The binder covers a mostly helical face of the target, a DUF4919 domain-containing protein from Janibacter. Greasy side chains sit there among positively and negatively charged ones, and loops border the patch. The binder is a nanobody, which reaches this surface mainly through its three variable loops (CDRs). Structures and outcomes alike in these notes were computed, not measured in a laboratory.

Target sequence: MTEAHAQTLRELVTRYLTEQTPANLAALRHAVRSSGSFDPDVDLRGVIPLLEAGRHREALDAVHAKMPGAALNPLAHRLLAAAHEALGDDDAARREATLHTLSVASVLATGDGTQERPWSVLRVADEYDVMRAKGVTPRRQATRTVDGRVVDVHEVVDGPDVWFVLDPA
Starting nanobody sequence: QVQLVESGGGLVQPGGSLRLSCAASGFTVGFASMYWVRQAPGKGPEWLSHMQAFGDIAKYTDSVKGRFTISRDNAKNTLYLQMNSLKPDDTAVYYCVATPLSDPRVLYWGQGTQVTVSS

Computed backbone of the complex, before any changes:
């Protein structure tokens, strides 16, 4: 990651945190997607065993290796917060907890999760992280193409289906 | 290998209390979404309560809100359901269910524990 790109991303995160408008979100998402580390198939589940084993510094290193491309992935920020908390770095833990909350809110702001107004995500992993934060229990996922857009539909326990679309950039 | 083992069921009089336990192995309860589900004879499953991974905030279905309390003990890797003011309608098999963050598409079920509320 170049220093200039990292500085721009930090500025855009601060801007969106300060004023959560669609325009500020679009600019932030564009910067994340344009980063060299952006991976639409990011999978941070391998970090969980590190936290379970008390290997907190290694957990931080593993998540940071995916940044800035994993910015706004709710699990990424939650894992960072958990690792910092365990290491006693309360300021960093609070910053990452705030970014976790912002990451979830950013997806919820794009729609209502219905077929008509699906939530827009940068990555498939974000779908599962948002459902977890909402207390929605997915049972089955189906992928469809609607008007040239890839749409993920989740059957959920005790509720209507939940709909996501991958952000087209 | 993921395993969930419920205990603490039994026969209790109306108005009584029970505490169910669910001992988990193969994953960490704090890194999983955890649920209590019951199934009465001849009825479909009723999802009573859950706690999200990383979270301590619990949610409840209306039929048990105010009477039942879900909690977890991360040191013992165990989920609990405290059931107060029990009614005959609470008679069911109670299941512990989990969705670990490492495997979010799968619901792991325990074998269940019987709760019978009768005079």
């Amino acid at each position: 990651m170049t220093e200039a790109h990292a500085q721009t991303l930090r500025e855009l995160v601060t801007r969106y945190l300060t004023e959560q408008t669609p325009a500020n979100l679009a600019a932030l998402r564009h910067a994340v997607r344009s980063s060299g580390s952006f991976d639409p198939d990011v999978d941070l589940r391998g970090v969980i065993p590190l936290l379970e084993a008390g290997r907190h510094r290694e957990a931080l290193d593993a998540v940071h290796a995916k940044m800035p491309g994993a910015a706004l992935n709710p699990l990424a920020h939650r894992l960072l917060a958990a690792a910092h908390e365990a290491l006693g770095d309360d300021d960093a833990a609070r910053r990452e907890a705030t970014l976790h909350t912002l990451s979830v809110a950013s997806v919820l702001a794009t729609g209502d999760g219905t077929q008509e107004r699906p939530w827009s995500v940068l990555r498939v992993a974000d779908e599962y992280d948002v459902m977890r934060a909402k207390g929605v229990t997915p049972r089955r996922q189906a992928t469809r193409t609607v008007d040239g857009r890839v749409v993920d539909v989740h059957e959920v326990v005790d509720g209507p289906d939940v709909w996501f679309v991958l952000d087209p950039a | 290998q993921v395993q969930l083992v419920e205990s603490g069921g039994g026969l209790v009089q109306p108005g009584g209390s029970l505490r169910l336990s669910c001992a988990a192995s193969g994953f960490t309860v704090g890194f999983a979404s955890m649920y209590w589900v019951r199934q009465a004879p001849g009825k479909g499953p009723e999802w009573l309560s859950h706690m999200q991974a990383f979270g301590d905030i619990a949610k409840y279905t209306d039929s048990v809100k105010g009477r039942f309390t879900i909690s977890r003990d991360n040191a013992k890797n165990t989920l609990y359901l405290q059931m107060n003011s029990l009614k005959p309608d609470d008679t069911a098999v109670y299941y512990c269910v989990a969705t670990p963050l490492s495997d979010p598409r799968v619901l792991y079920w325990g074998q269940g524990t019987q709760v019978t509320v009768s005079s």

Numbering is sequential along each chain, not a standard antibody scheme. In the starting model, the binder's Phe31 (CDR1) lay on the target's Ile48, Leu51 and Glu52, Phe54 (CDR2) covered Arg78, and Pro104 and Arg105 (CDR3) met Tyr128.

## Variant 1: position 104

The swap was proline 104 to leucine, in CDR3. It ranked lower in the predictions than the starting design, which stayed the best design so far. Pro104 had touched the target's Arg45 and Tyr128, while Leu104 kept only Arg45. Losing the contact with the aromatic Tyr128 probably mattered.

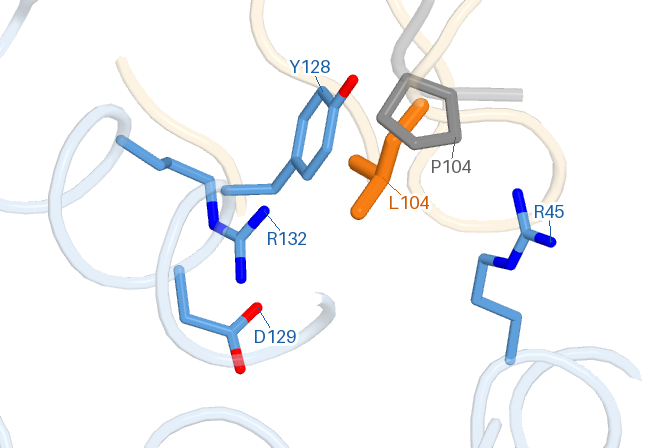
Close-up of proline 104 to leucine, old side chain gray and new one orange, with the target's Arg45, Tyr128, Asp129 and Arg132 in blue. Throughout, dashed lines are the polar contacts of just the one model drawn; the description keeps to bonds found in a majority of the models.

## Variant 2: position 105

Next came arginine 105 to tryptophan, also in CDR3. The variant was expected to be a much weaker binder, and the starting design was kept. Arg105 had hydrogen-bonded to the target's Tyr128 and Gln141. With Trp105 the model gave no reliable placement, so new contacts could not be read. Tryptophan's bulk and lack of charge may both have counted against it.

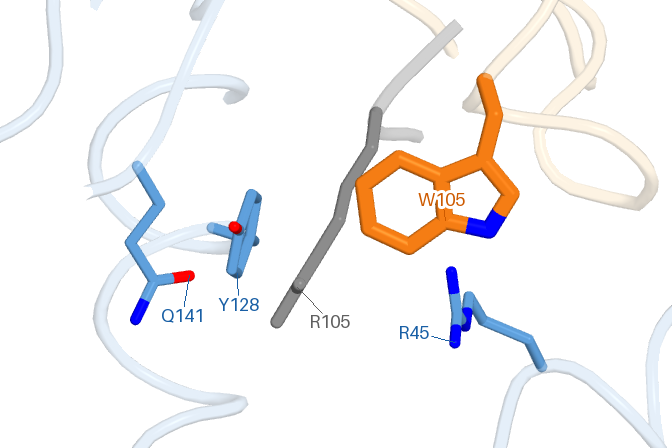
Close-up of arginine 105 to tryptophan, with the target's Arg45, Tyr128 and Gln141.

## Variant 3: positions 31 and 35

Two CDR1 swaps were made together: phenylalanine 31 to leucine and tyrosine 35 to arginine. The pair was computed to be unfavorable, and the starting design still stood. Leu31 held on to Glu52 but lost Ile48 and Leu51. Arg35 kept the hydrogen bond to Thr137 without the tyrosine's broader contact. Lost nonpolar contact is a likely reason, though the two swaps cannot be separated.

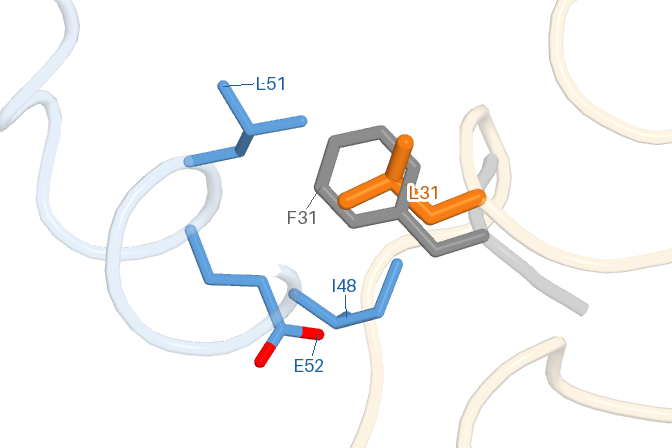
Close-up of phenylalanine 31 to leucine, with the target's Ile48, Leu51 and Glu52.

## Variant 4: position 102

Serine 102 to tyrosine, in CDR3, ranked about level with the starting design in the predictions and was not carried forward. Ser102 had made only slight contact with the target's Arg45, whereas Tyr102 lay against Arg45 and Ile48. The contacts do not show why this added surface brought no predicted gain.

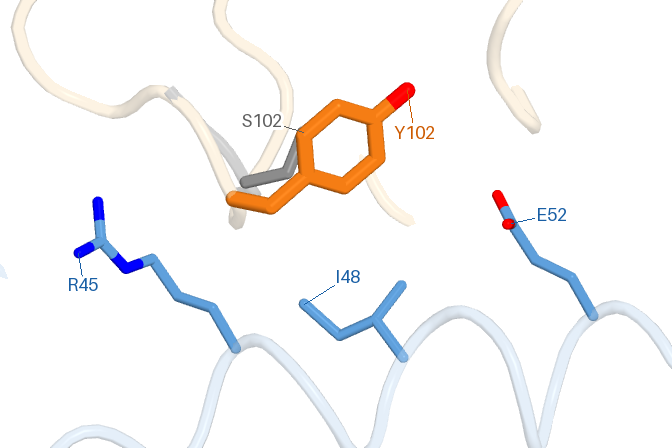
Close-up of serine 102 to tyrosine, with the target's Arg45, Ile48 and Glu52.

## Variant 5: positions 31 and 54

Phenylalanine 31 to tryptophan (CDR1) and phenylalanine 54 to glutamate (CDR2) were tried together. This variant was expected to be a stronger binder and became the best design so far. Trp31 kept Ile48 and Leu51 and reached Arg78 and Leu79. Glu54 formed salt bridges with Arg78 and Arg132, although it also sat near the like-charged Asp129. The binder shifted too: His50 and Gln52 gained hydrogen bonds to Thr137 as Tyr35 lost its own. Opposite charges meeting at Glu54 plausibly helped, but the pair shares the credit.

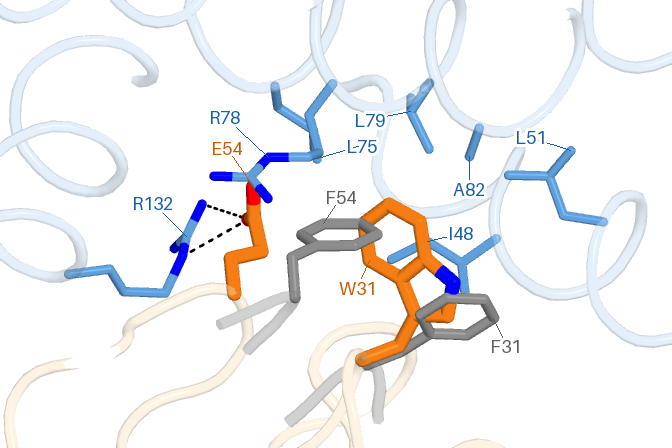
Close-up of phenylalanine 31 to tryptophan and phenylalanine 54 to glutamate, with the target's Ile48, Leu51, Leu75, Arg78, Leu79, Ala82 and Arg132.

## Variant 6: positions 59 and 101

The swaps were lysine 59 to asparagine (CDR2) and leucine 101 to proline (CDR3). Together they ranked far lower in the predictions, leaving the Trp31/Glu54 design in place. Lys59 had touched Gly135, and Asn59 held no steady contact. Leu101 had rested on Arg45, Ile48 and Arg132, but Pro101 met only Ile48. The binder shifted, and new hydrogen bonds from Ser33 and Tyr35 to Thr137 did not rescue the ranking. Reduced contact at both positions may be to blame.

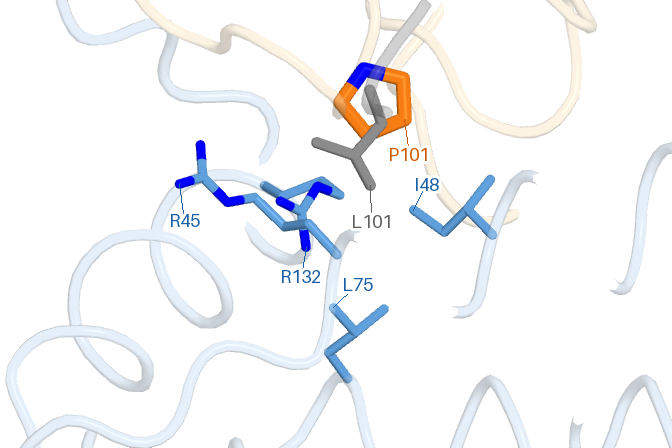
Close-up of leucine 101 to proline, with the target's Arg45, Ile48, Leu75 and Arg132.

## Variant 7: positions 28 and 53

Threonine 28 to asparagine (CDR1) was paired with alanine 53 to aspartate (CDR2). The variant was predicted to be on a par with the best design so far, which was retained. Asn28 kept the contacts of Thr28 with Glu52, including the backbone hydrogen bond. Asp53 gained salt bridges with Arg78 and Arg132, but Glu54 lost its own to Arg132. The negative charge may have been largely redundant beside Glu54.

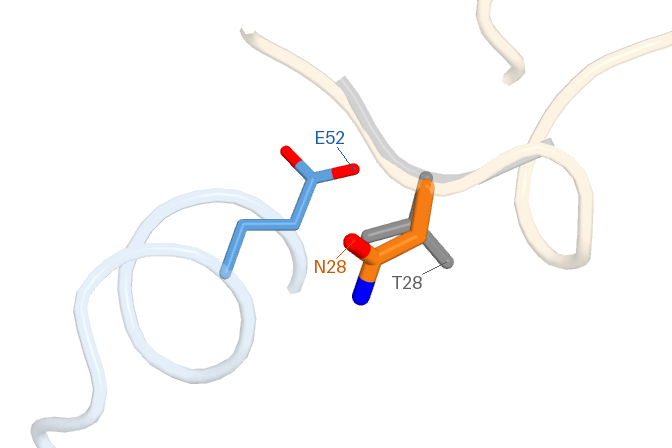
Close-up of threonine 28 to asparagine, with the target's Glu52.

## Variant 8: positions 33 and 102

Serine 33 to aspartate (CDR1) and serine 102 to aspartate (CDR3) were introduced together. The variant ranked higher in the predictions, and both swaps were carried forward. Ser33 had made no steady contact, whereas Asp33 formed a salt bridge with Arg132. Residue 102 moved from Pro49 to Arg45 and Ile48. The pose shifted, with Trp31 gaining a hydrogen bond to Glu52 while His50 and Gln52 lost theirs to Thr137. Acidic side chains beside target arginines are a plausible reason, though neither swap was isolated here.

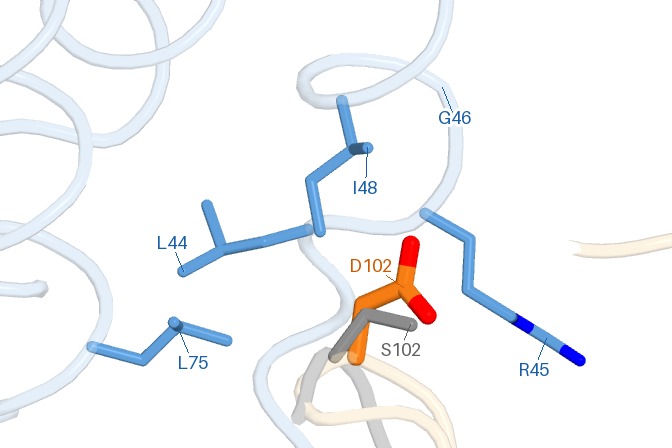
Close-up of serine 102 to aspartate, the old binder laid onto the new pose, with the target's Leu44, Arg45, Gly46, Ile48 and Leu75.

## Variant 9: positions 54 and 105

Glutamate 54 to glutamine (CDR2) was combined with arginine 105 to tryptophan (CDR3). This was computed to be strongly unfavorable, so the Asp33/Asp102 design remained the best so far. Glu54 had paired with Arg78, and Arg105 with Asp41 while also resting on Val124 and Tyr128. Neither new side chain was placed reliably. Both swaps removed a charge that had faced its opposite, a likely weakness.

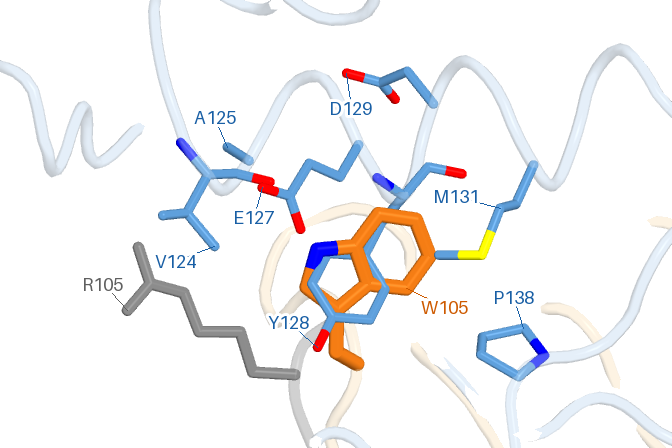
Close-up of arginine 105 to tryptophan, the variant laid onto the earlier design's pose, with the target's Val124, Ala125, Glu127, Tyr128, Asp129, Met131 and Pro138.

## Variant 10: positions 52 and 107

Glutamine 52 to glutamate (CDR2) and leucine 107 to phenylalanine (CDR3) came together. The variant was expected to be a much weaker binder and was set aside. Gln52 had hydrogen-bonded to the backbone of Arg132, and Glu52 in the binder barely met that residue. Phe107 kept Arg139 and added Thr137 and Pro138. The lost hydrogen bond may have outweighed that gain, but the pair leaves this open.

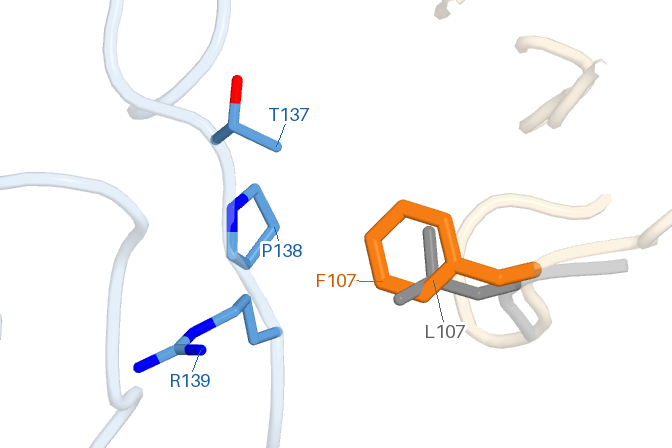
Close-up of leucine 107 to phenylalanine, with the target's Thr137, Pro138 and Arg139.

## Variant 11: positions 33 and 105

Aspartate 33 to proline (CDR1) accompanied arginine 105 to asparagine (CDR3). The pair ranked far lower in the predictions, and the best design so far was unchanged. Asp33 had paired with Arg132 and Arg105 with Asp41. Asparagine and proline are uncharged and can form neither salt bridge, a probable cause, although no trustworthy pose emerged to check.

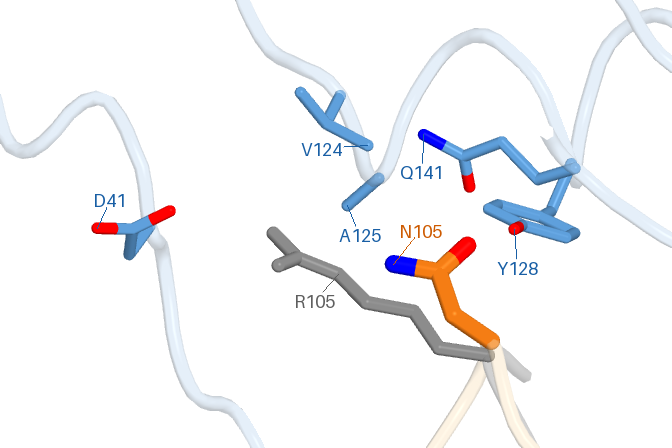
Close-up of arginine 105 to asparagine, the variant laid onto the earlier design's pose, with the target's Asp41, Val124, Ala125, Tyr128 and Gln141.

## Variant 12: position 105

Arginine 105 to tyrosine was tested alone in CDR3. It was computed to be strongly unfavorable and was not kept. Arg105 had its salt bridge with Asp41 and contacts with Val124 and Tyr128, whereas Tyr105 could not be placed with confidence. Tyrosine offers an aromatic ring but no positive charge for Asp41, which probably explains much of the drop.

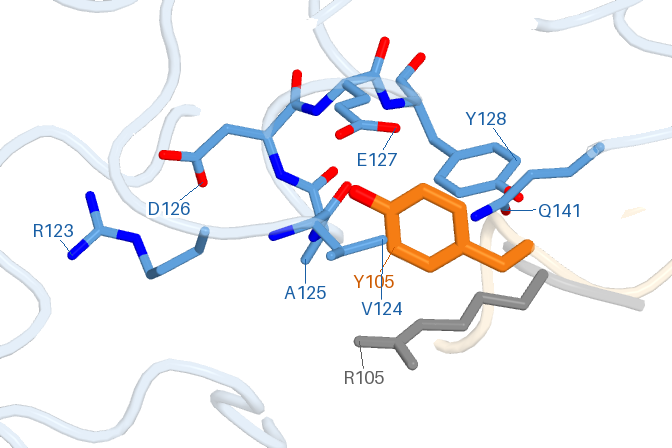
Close-up of arginine 105 to tyrosine, the variant laid onto the earlier design's pose, with the target's Arg123, Val124, Ala125, Asp126, Glu127, Tyr128 and Gln141.

## Variant 13: positions 35 and 101

The swaps were tyrosine 35 to phenylalanine (CDR1) and leucine 101 to phenylalanine (CDR3). A much weaker binder was expected from the pair, and the Asp33/Asp102 design was kept. Tyr35 had hydrogen-bonded to Thr137, and Leu101 had covered Leu75, Arg78 and Arg132. Phenylalanine lacks the hydroxyl for that hydrogen bond, and at 101 it is larger than leucine. Either change might matter, but the new pose was too uncertain to tell.

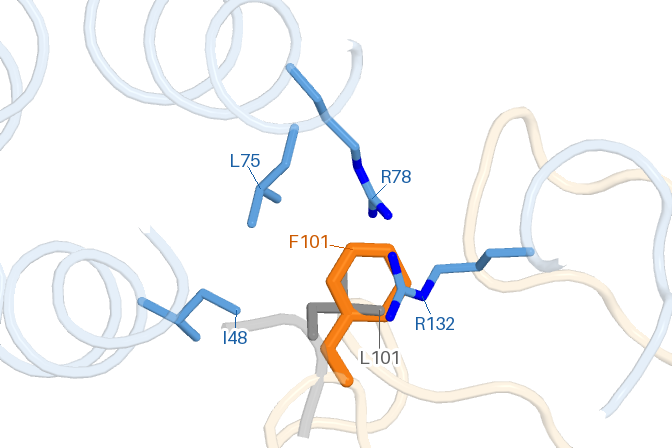
Close-up of leucine 101 to phenylalanine, with the target's Ile48, Leu75, Arg78 and Arg132.

## Variant 14: position 99

Threonine 99 to arginine, in CDR3, was computed to be favorable and became the best design so far. Thr99 had made no steady contact. Arg99 lay against Tyr128 and hydrogen-bonded to the backbone of Pro138. Nearby, Trp47 gained Thr137 and Pro104 gained Ala125, while Tyr35 lost its hydrogen bond to Thr137. The longer, polar arginine probably helped by using surface that threonine had left untouched.

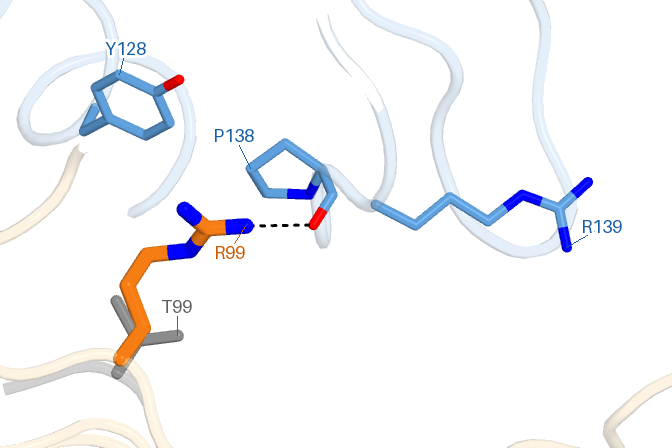
Close-up of threonine 99 to arginine, with the target's Tyr128, Pro138 and Arg139.

## Variant 15: position 104

Proline 104 to aspartate, in CDR3, ranked far lower in the predictions, so the Arg99 design held its place. Pro104 had rested on Ala125 and Tyr128. Asp104 instead formed salt bridges with Arg45 and Arg132, and Arg99 lost its contact with Tyr128. The new charge pairs apparently did not repay the lost nonpolar contact.

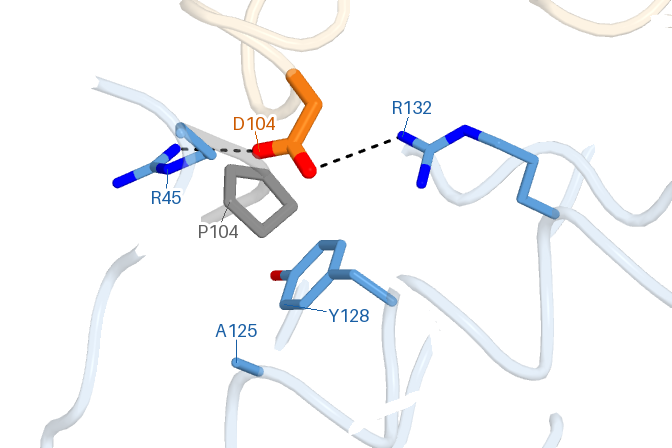
Close-up of proline 104 to aspartate, with the target's Arg45, Ala125, Tyr128 and Arg132.

## Variant 16: position 33

Aspartate 33 to tyrosine, a single CDR1 swap, was expected to give a much weaker binder and was dropped. Asp33 had formed a salt bridge with Arg132. Tyr33 hydrogen-bonded to the backbone of Arg132 and Val136 and touched Thr137 and Pro138, but Trp31 lost Leu51 and Ala82. Losing the negative charge opposite Arg132 is the likeliest reason, despite the added contacts.

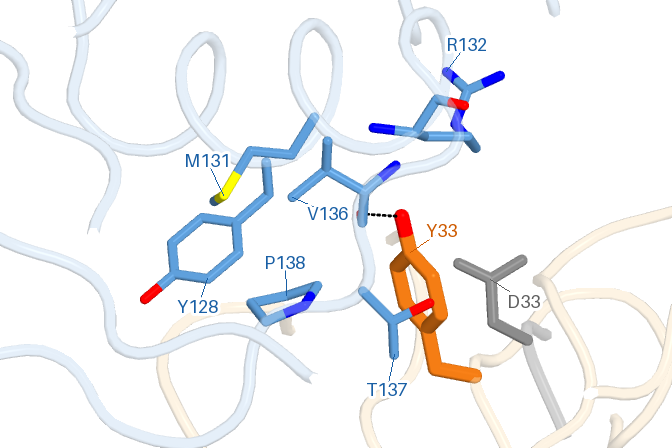
Close-up of aspartate 33 to tyrosine, with the target's Tyr128, Met131, Arg132, Val136, Thr137 and Pro138.

## Variant 17: positions 52 and 104

Glutamine 52 to glutamate (CDR2) was joined by proline 104 to leucine (CDR3). The pair was computed to be strongly unfavorable and was not adopted. Gln52 lost its hydrogen bond to the Arg132 backbone on becoming glutamate. Leu104 kept Tyr128 but gave up Ala125. Both losses may have contributed, and neither can be singled out.

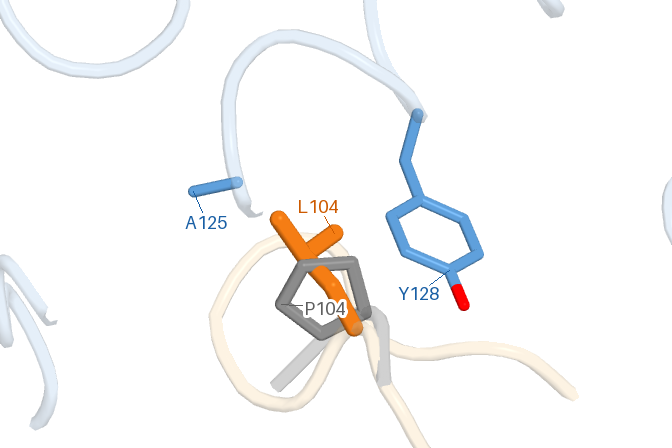
Close-up of proline 104 to leucine, with the target's Ala125 and Tyr128.

## The final design

The Arg99 variant finished as the overall best and was predicted to be a far stronger binder than the starting design. It carries Trp31, Asp33, Glu54, Arg99 and Asp102.

Final nanobody sequence: QVQLVESGGGLVQPGGSLRLSCAASGFTVGWADMYWVRQAPGKGPEWLSHMQAEGDIAKYTDSVKGRFTISRDNAKNTLYLQMNSLKPDDTAVYYCVARPLDDPRVLYWGQGTQVTVSS

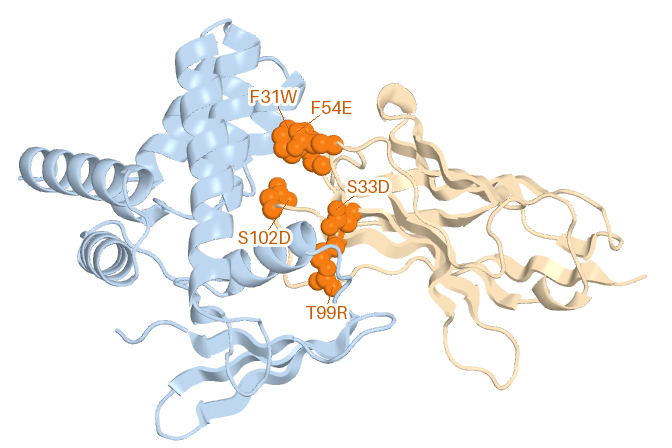
The whole final complex, target pale blue and binder pale orange, with the side chains that differ from the start as orange spheres.

## What this target wants from a binder

The predictions favor charges placed opposite their partners. At binder position 105, arginine suits Asp41, and both aromatic replacements tested alone fell far behind. At 33, aspartate suits Arg132, and tyrosine alone did much worse. Glutamate at 54 suits Arg78, though its swaps always came with others.

Nonpolar contact matters as much. Position 104 favors proline against Tyr128 and Ala125: leucine and aspartate each ranked lower alone, even though aspartate formed new salt bridges. Position 31 seems to want a large aromatic over Ile48 and Leu51, and 101 seems to want leucine, but both readings rest on paired swaps.

At 99, a long arginine that reaches Tyr128 and the Pro138 backbone was favored on its own. Glutamine at 52 looks worth keeping for its hydrogen bond to the Arg132 backbone, since both variants with glutamate there did poorly, each alongside another swap. Aspartate at 102 arrived with Asp33, so its own share is unknown. Above all, the predictions advise against removing the charges at 33 and 105, or trading the proline at 104 for a new charge.